Interviewer: We start from a 120-residue nanobody against the lactose/cellobiose-specific IIA subunit of a PTS system from Bacilli.

The target is: MEERIFEIIIHGGNARGMAYEALEKARAGEYEEVERLLAECKSEMTLAHNTQTKLVQDEIRGDEIKISLLLIHAQDQLMTAMAEQTLILQMIDMQKEINLLKK

The starting design is: QVQLVESGGGLVQAGGSLRLSCAASGFTVSDYPMAWYRQAPGKQRELVAAIFTDGSTYYADFVKGRFTISRGNAKNTVYLQMNSLSVEDTAVYYCATTDKNDKFGYFKYWGQGTQVTVSS

The two are predicted to dock like this:
């Protein structure tokens, strides 16, 4: 159980950090670095999400899942990271348009 | 300046052991989460193990009890003891840490890496 909680927290935190760094690179016009960071972000998000999905599937199948404050924290961090990633992708698209208009 | 320098890699026979070291400077290793990642040729970097400020640890499923992460606070160093190595463990191993306020992630600062090669 603790291993799954730490997987969600670590990979979710990495994904969120990479998304924000990608936006920073987009503001600077460093689009190759944007693509690298977004690919890494997607990989990290997938690992975190797969772990969370497995816990839910185990509970649906009847496995007892112990609820702890650390698990709740892992889940809320993952949900906010996923929402932030989605919004950041839109902001990067908008930033690319802004950069073109400033030329 | 945060610096991480890995050492202890090399060539080892399958079933053998290696101990990797990560010497840190510019910060105290006990105050930050520390992690080992690895990257095999043609693959993405993957998390191997982590140790958090309270001493709790994380290991990826592929470790299967073979590796142990630890701190040597007197030497400001993090270790990865690797036992029962197989060819699939061949990779460049990286030590990583976070910004000061990030207790769990994002692992942003990385060393140069040390090559581990396991021969059959």
């Amino acid at each position: 159980m603790e291993e799954r909680i730490f997987e969600i927290i670590i990979h979710g935190g990495n994904a969120r950090g990479m998304a924000y760094e990608a936006l920073e690179k987009a503001r600077a016009g460093e689009y190759e670095e944007v693509e690298r960071l977004l690919a890494e972000c997607k990989s990290e998000m997938t690992l975190a999400h797969n772990t969370q999905t497995k816990l839910v599937q185990d509970e649906i199948r009847g496995d007892e899942i112990k609820i702890s404050l650390l698990l709740i924290h892992a889940q809320d961090q993952l949900m906010t990271a996923m929402a932030e990633q989605t919004l950041i992708l839109q902001m990067i698209d908008m930033q690319k348009e802004i950069n073109l208009l400033k030329k | 300046q945060v610096q991480l320098v890995e050492s202890g890699g090399g060539l080892v026979q399958a079933g053998g052991s290696l101990r990797l070291s990560c010497a840190a400077s510019g910060f105290t290793v006990s105050d930050y989460p520390m992690a080992w990642y690895r990257q095999a040729p043609g693959k993405q970097r993957e998390l191997v193990a982590a140790i958090f400020t309270d001493g709790s640890t994380y290991y990826a499923d592929f470790v299967k009890g073979r590796f142990t992460i630890s701190r040597g606070n007197a030497k400001n160093t993090v270790y990865l003891q690797m036992n029962s190595l197989s060819v699939e463990d061949t990779a460049v191993y990286y030590c990583a840490t976070t910004d000061k306020n990030d207790k769990f992630g994002y692992f942003k600062y990385w060393g140069q890496g040390t090559q581990v090669t396991v021969s059959s």

How does it sit?

Designer: It lies along a helical face of the target. Numbering each chain sequentially, without an antibody scheme, the binder's CDR2 residues F52, S56 and Y58 gather around target F6, with F52 and Y58 also reaching I10. In CDR3, Y106 covers target N14, G17 and M18, while the F107 backbone and framework Y37 hydrogen-bond to N14. All structures and outcomes here are computed, and only experiments could confirm them.

Interviewer: Each step edits the best design so far, the template. What do the swaps Y58F, F104H and F107W do?

Designer: The modelled interface deteriorates sharply, and no reliable pose emerges. Phenylalanine lacks the hydroxyl with which Y58 can bond to target E7. But the other swaps alter side chains resting on target I9 and I10, so the cause is unresolved.

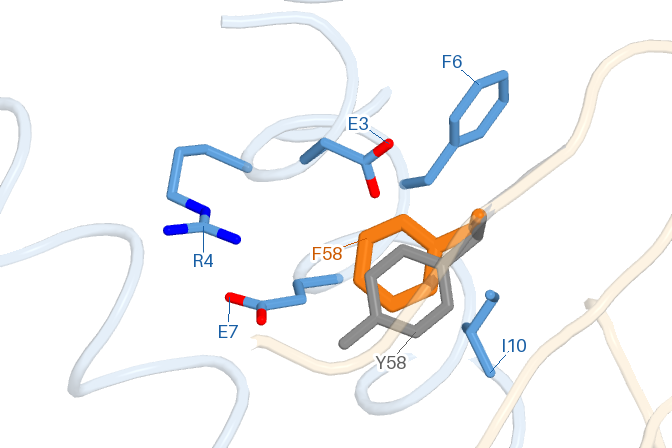
Y58F laid onto the earlier pose near target E3, F6, E7 and I10, with the old side chain gray, the new one orange and target residues blue. Throughout, dashed lines are the polar contacts of just the one model drawn; a bond that most other predictions lack is treated as absent in the text.

Interviewer: What about Y58W alone?

Designer: That is enough for the modelled interface to deteriorate badly. Y58 fits against target E3, F6, E7 and I10, whereas the variant cannot be placed with confidence. Tryptophan is probably the wrong shape to preserve both that fit and the E7 hydrogen bond.

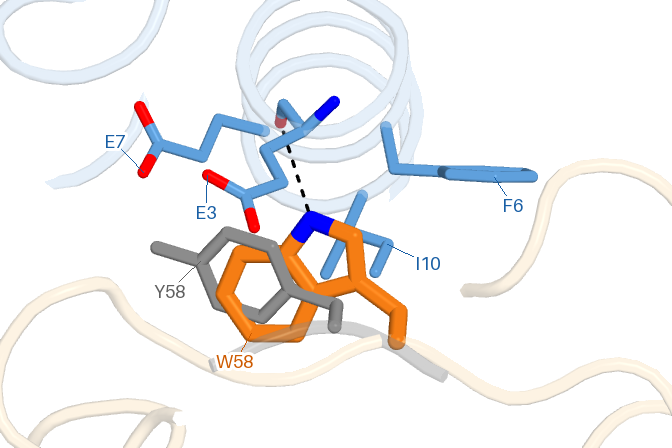
Y58W beside target E3, F6, E7 and I10.

Interviewer: And A50Y, Y58I and G105L?

Designer: The modelled interface deteriorates severely, leaving the pose uncertain. Isoleucine removes Y58's ring and hydroxyl. Meanwhile A50, which grazes target I10, and G105, which grazes target G13 and N14, both gain bulk that may not fit.

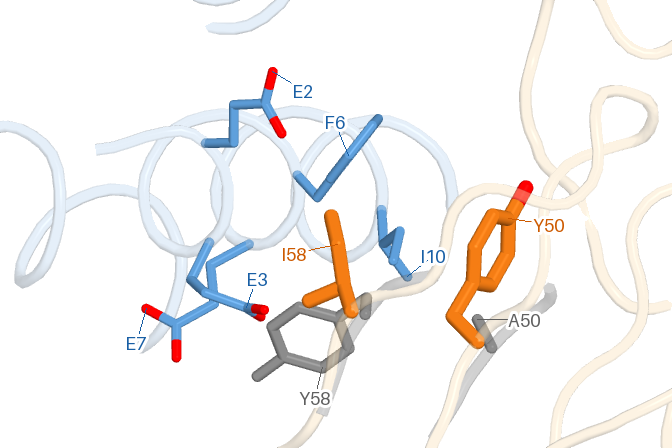
Y58I and A50Y laid onto the earlier pose near target E3, F6, E7 and I10.

Interviewer: How do D54A, T57L and G105P fare?

Designer: The modelled interface improves, and this becomes the template. P105 rests on target I9 and forms a backbone-to-backbone hydrogen bond with N14. Binder K103 gains contact with target H73, and F104 moves from target I9 to Q77. Position 54 still has no stable contact, and L57 only brushes target F6. Proline may stiffen CDR3 in a useful shape, though this step doesn't isolate it.

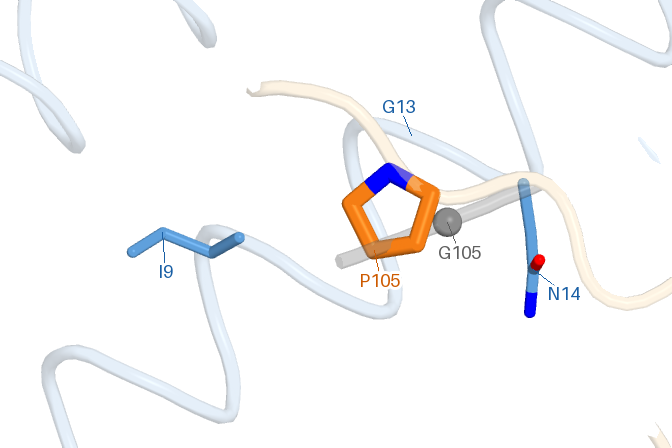
G105P beside target I9, G13 and N14.

Interviewer: What follows from F52R with Y106A?

Designer: A large deterioration of the modelled interface, with no dependable pose. Arginine puts a charge where F52 meets the hydrophobic target residues F6 and I10, and alanine removes the ring covering target G17 and M18. Either could be responsible.

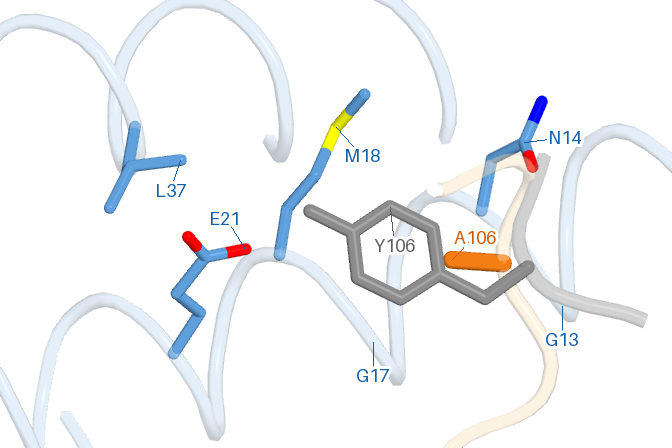
Y106A laid onto the earlier pose near target N14, G17, M18 and E21.

Interviewer: Suppose F52R comes with Y58V and F104I.

Designer: Again the modelled interface deteriorates steeply, and the binder's placement is unclear. Three aromatic rings disappear together, two from the target's F6 and I10 patch and one from beside its Q77, so their effects can't be separated.

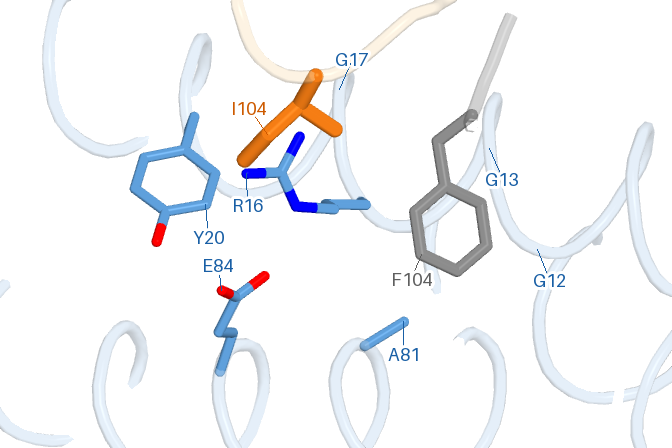
F104I laid onto the earlier pose near target G13, R16, G17 and Y20.

Interviewer: What does Y32N do, in CDR1?

Designer: It improves the modelled interface and joins the template. Neither side chain keeps a contact with the target, so the effect looks indirect, perhaps through CDR3. Binder F104 trades target Q77 for Y20, Y106 settles against target E21, and K103 leaves target H73. The gain comes despite binder D102 approaching the similarly charged E21.

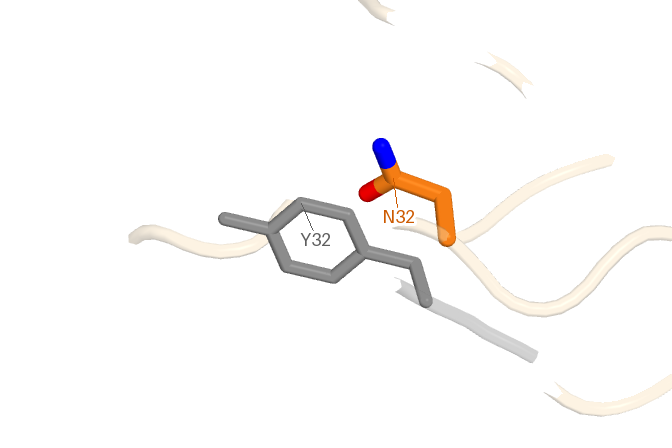
Y32N, with no target residue close enough to be drawn.

Interviewer: And F52Y together with Y59R?

Designer: The modelled interface deteriorates greatly. Yet Y52 lies against target F6 and I10 just as F52 does, and position 59 skims target E3 either way. The contacts don't explain this result.

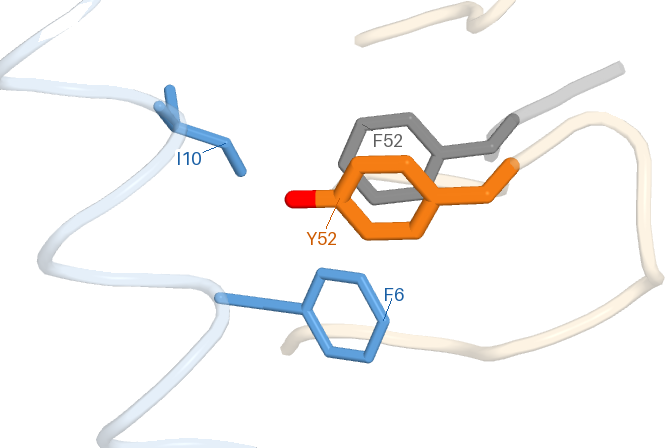
F52Y beside target F6 and I10.

Interviewer: What happens with F107R?

Designer: This single swap makes the modelled interface deteriorate drastically. F107 bonds to target N14 through its backbone, which arginine could do in principle, yet no trustworthy pose remains. A long, charged side chain may be poorly tolerated so near target I10.

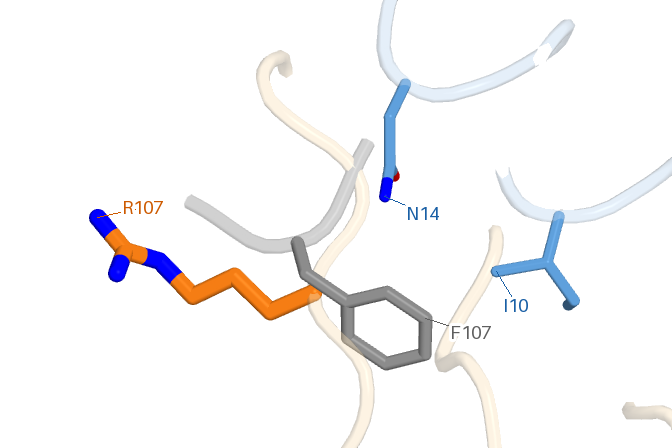
F107R beside target I10 and N14.

Interviewer: How about P33L?

Designer: The modelled interface holds about level, so the template keeps proline. P33 has no lasting contact, and leucine just reaches target I10. Elsewhere, gains and losses seem to cancel: binder F104 shifts from target Y20 to G13 and G17, P105 gains target I9, and Y58 loses I10.

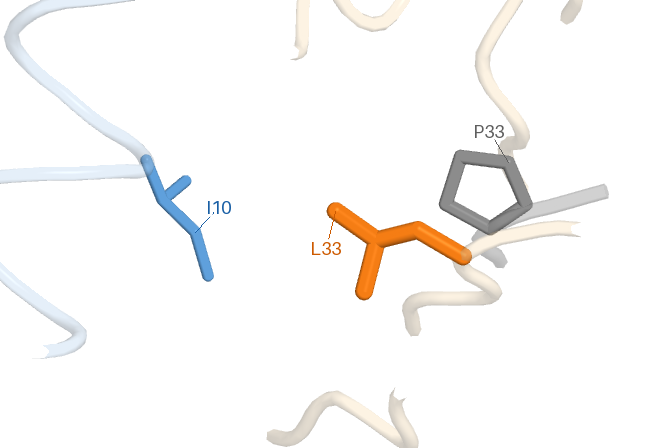
P33L beside target I10.

Interviewer: What comes of F104V and F107H?

Designer: The modelled interface deteriorates heavily, without a settled pose. F104 lies against target R16 and Y20, which the shorter valine may not reach. Histidine also changes the residue bonded to target N14, so this step alone can't assign blame.

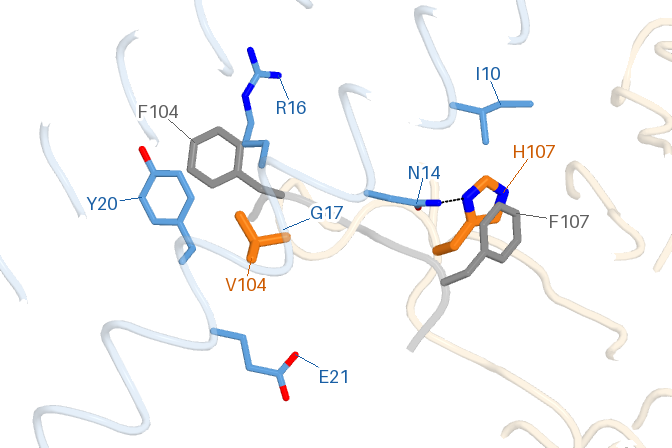
F104V and F107H near target I10, N14, R16 and Y20.

Interviewer: And if F107H is paired with P33L?

Designer: Then the modelled interface improves, and both swaps enter the template. H107 keeps the backbone bond to target N14, adds another hydrogen bond to it and nestles against it. L33 lightly touches target I10, and F52 gains target I9. Target E21 loses both its unfavorable neighbor, binder D102, and a salt bridge with binder K108.

Histidine's compact polar ring plausibly suits asparagine's amide. Since P33L alone changes little, histidine probably contributes, although it may need leucine beside it. That also casts suspicion on F104V in the previous step.

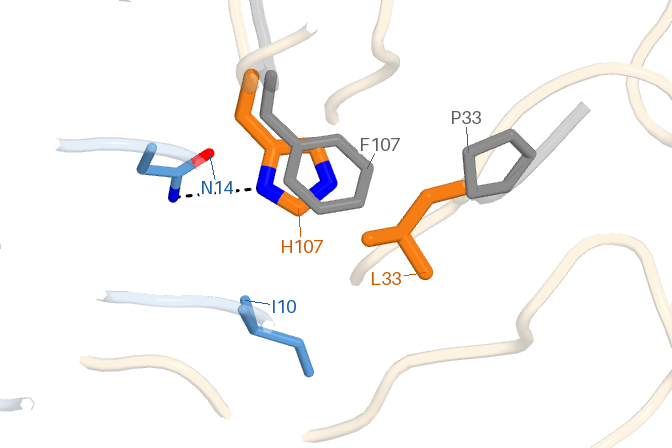
F107H and P33L beside target I10 and N14.

Interviewer: What does Y58R do to this template?

Designer: The modelled interface deteriorates by a wide margin. Arginine keeps contact with target F6 but loses E3, E7 and I10, including the E7 hydrogen bond. Binder D61 also loses its salt bridge to target R4, and H107 sits less snugly on N14. A positive charge looks attractive near two glutamates, but apparently cannot replace tyrosine's fit.

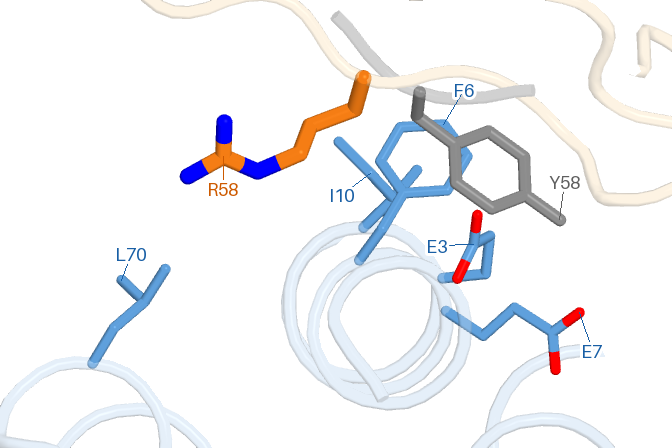
Y58R near target E3, F6, E7 and I10.

Interviewer: Consider A50V, S56D and Y106V.

Designer: Together they make the modelled interface deteriorate severely, and no convincing pose appears. V50 adds bulk near target I10, D56 brings a charge beside target F6, and V106 gives up a ring spanning target N14, G17, M18 and E21. Each is a plausible cost.

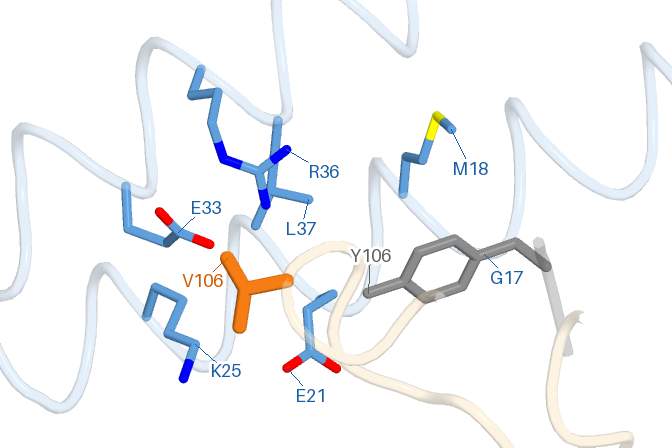
Y106V laid onto the earlier pose near target G17, M18 and E21.

Interviewer: And F52M, S56M and Y106H?

Designer: Here too the modelled interface deteriorates sharply, with the pose in doubt. Flexible methionine may not match F52's flat contact with target F6, I9 and I10, and M56 may crowd F6. Histidine offers a smaller ring than Y106. None is tested separately.

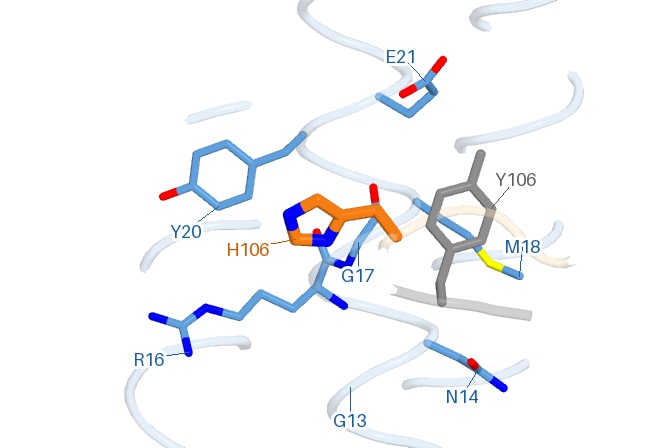
Y106H laid onto the earlier pose near target N14, G17, M18 and E21.

Interviewer: What about P105W?

Designer: The modelled interface deteriorates, though less dramatically, and proline stays. In this template P105 only grazes target G13, whereas tryptophan leans on I9. However, binder F52 loses I9, H107 loosens against N14, and Y106 exchanges packing on E21 for a hydrogen bond. The larger residue seems to gain its contact at other residues' expense.

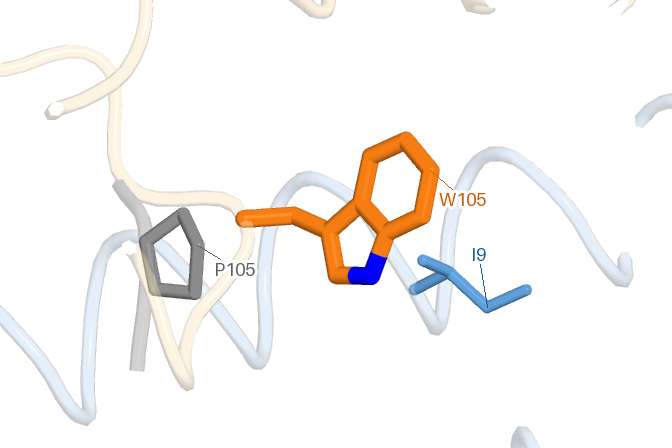
P105W beside target I9, with the old binder laid onto the new pose.

Interviewer: Which design comes out best overall?

Designer: The one carrying Y32N, P33L, D54A, T57L, G105P and F107H. Its modelled interface improves greatly on the start and is predicted with confidence.

Its sequence is: QVQLVESGGGLVQAGGSLRLSCAASGFTVSDNLMAWYRQAPGKQRELVAAIFTAGSLYYADFVKGRFTISRGNAKNTVYLQMNSLSVEDTAVYYCATTDKNDKFPYHKYWGQGTQVTVSS

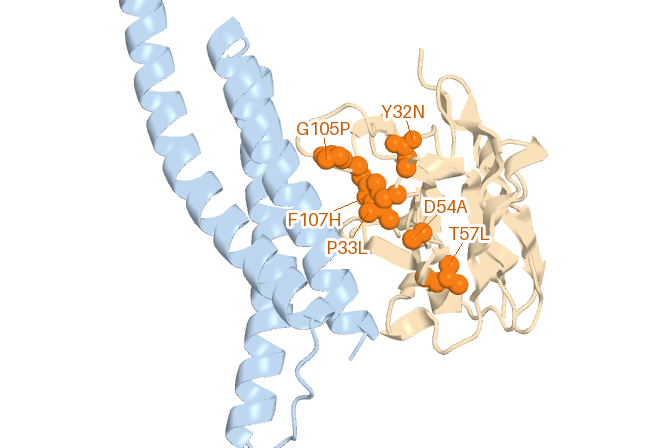
The whole final complex, with the target pale blue, the binder pale orange and side chains that differ from the start as orange spheres.

Interviewer: So what does this target want from a binder?

Designer: The predictions favor aromatic cover for the target's hydrophobic F6, I9 and I10 patch. Binder F52 and Y58 provide it, with small S56 alongside. Y58 also bonds to target E7 and has the clearest support, since tryptophan and arginine each fare far worse there. The framework contributes too, with L47 on target I10 and H11, Y37 bonded to N14, and D61 paired with R4.

In CDR3, they favor F104 against target R16 and Y20, Y106 across G17 and M18, and a compact hydrogen-bonding ring, H107, at N14. Proline at binder position 105 and asparagine at 32 may help by shaping that loop.

They argue against arginine at binder positions 58 and 107, and against tryptophan at 58 and 105. Keeping F52, F104 and Y106 also looks prudent, although the evidence for those comes only from steps with several swaps.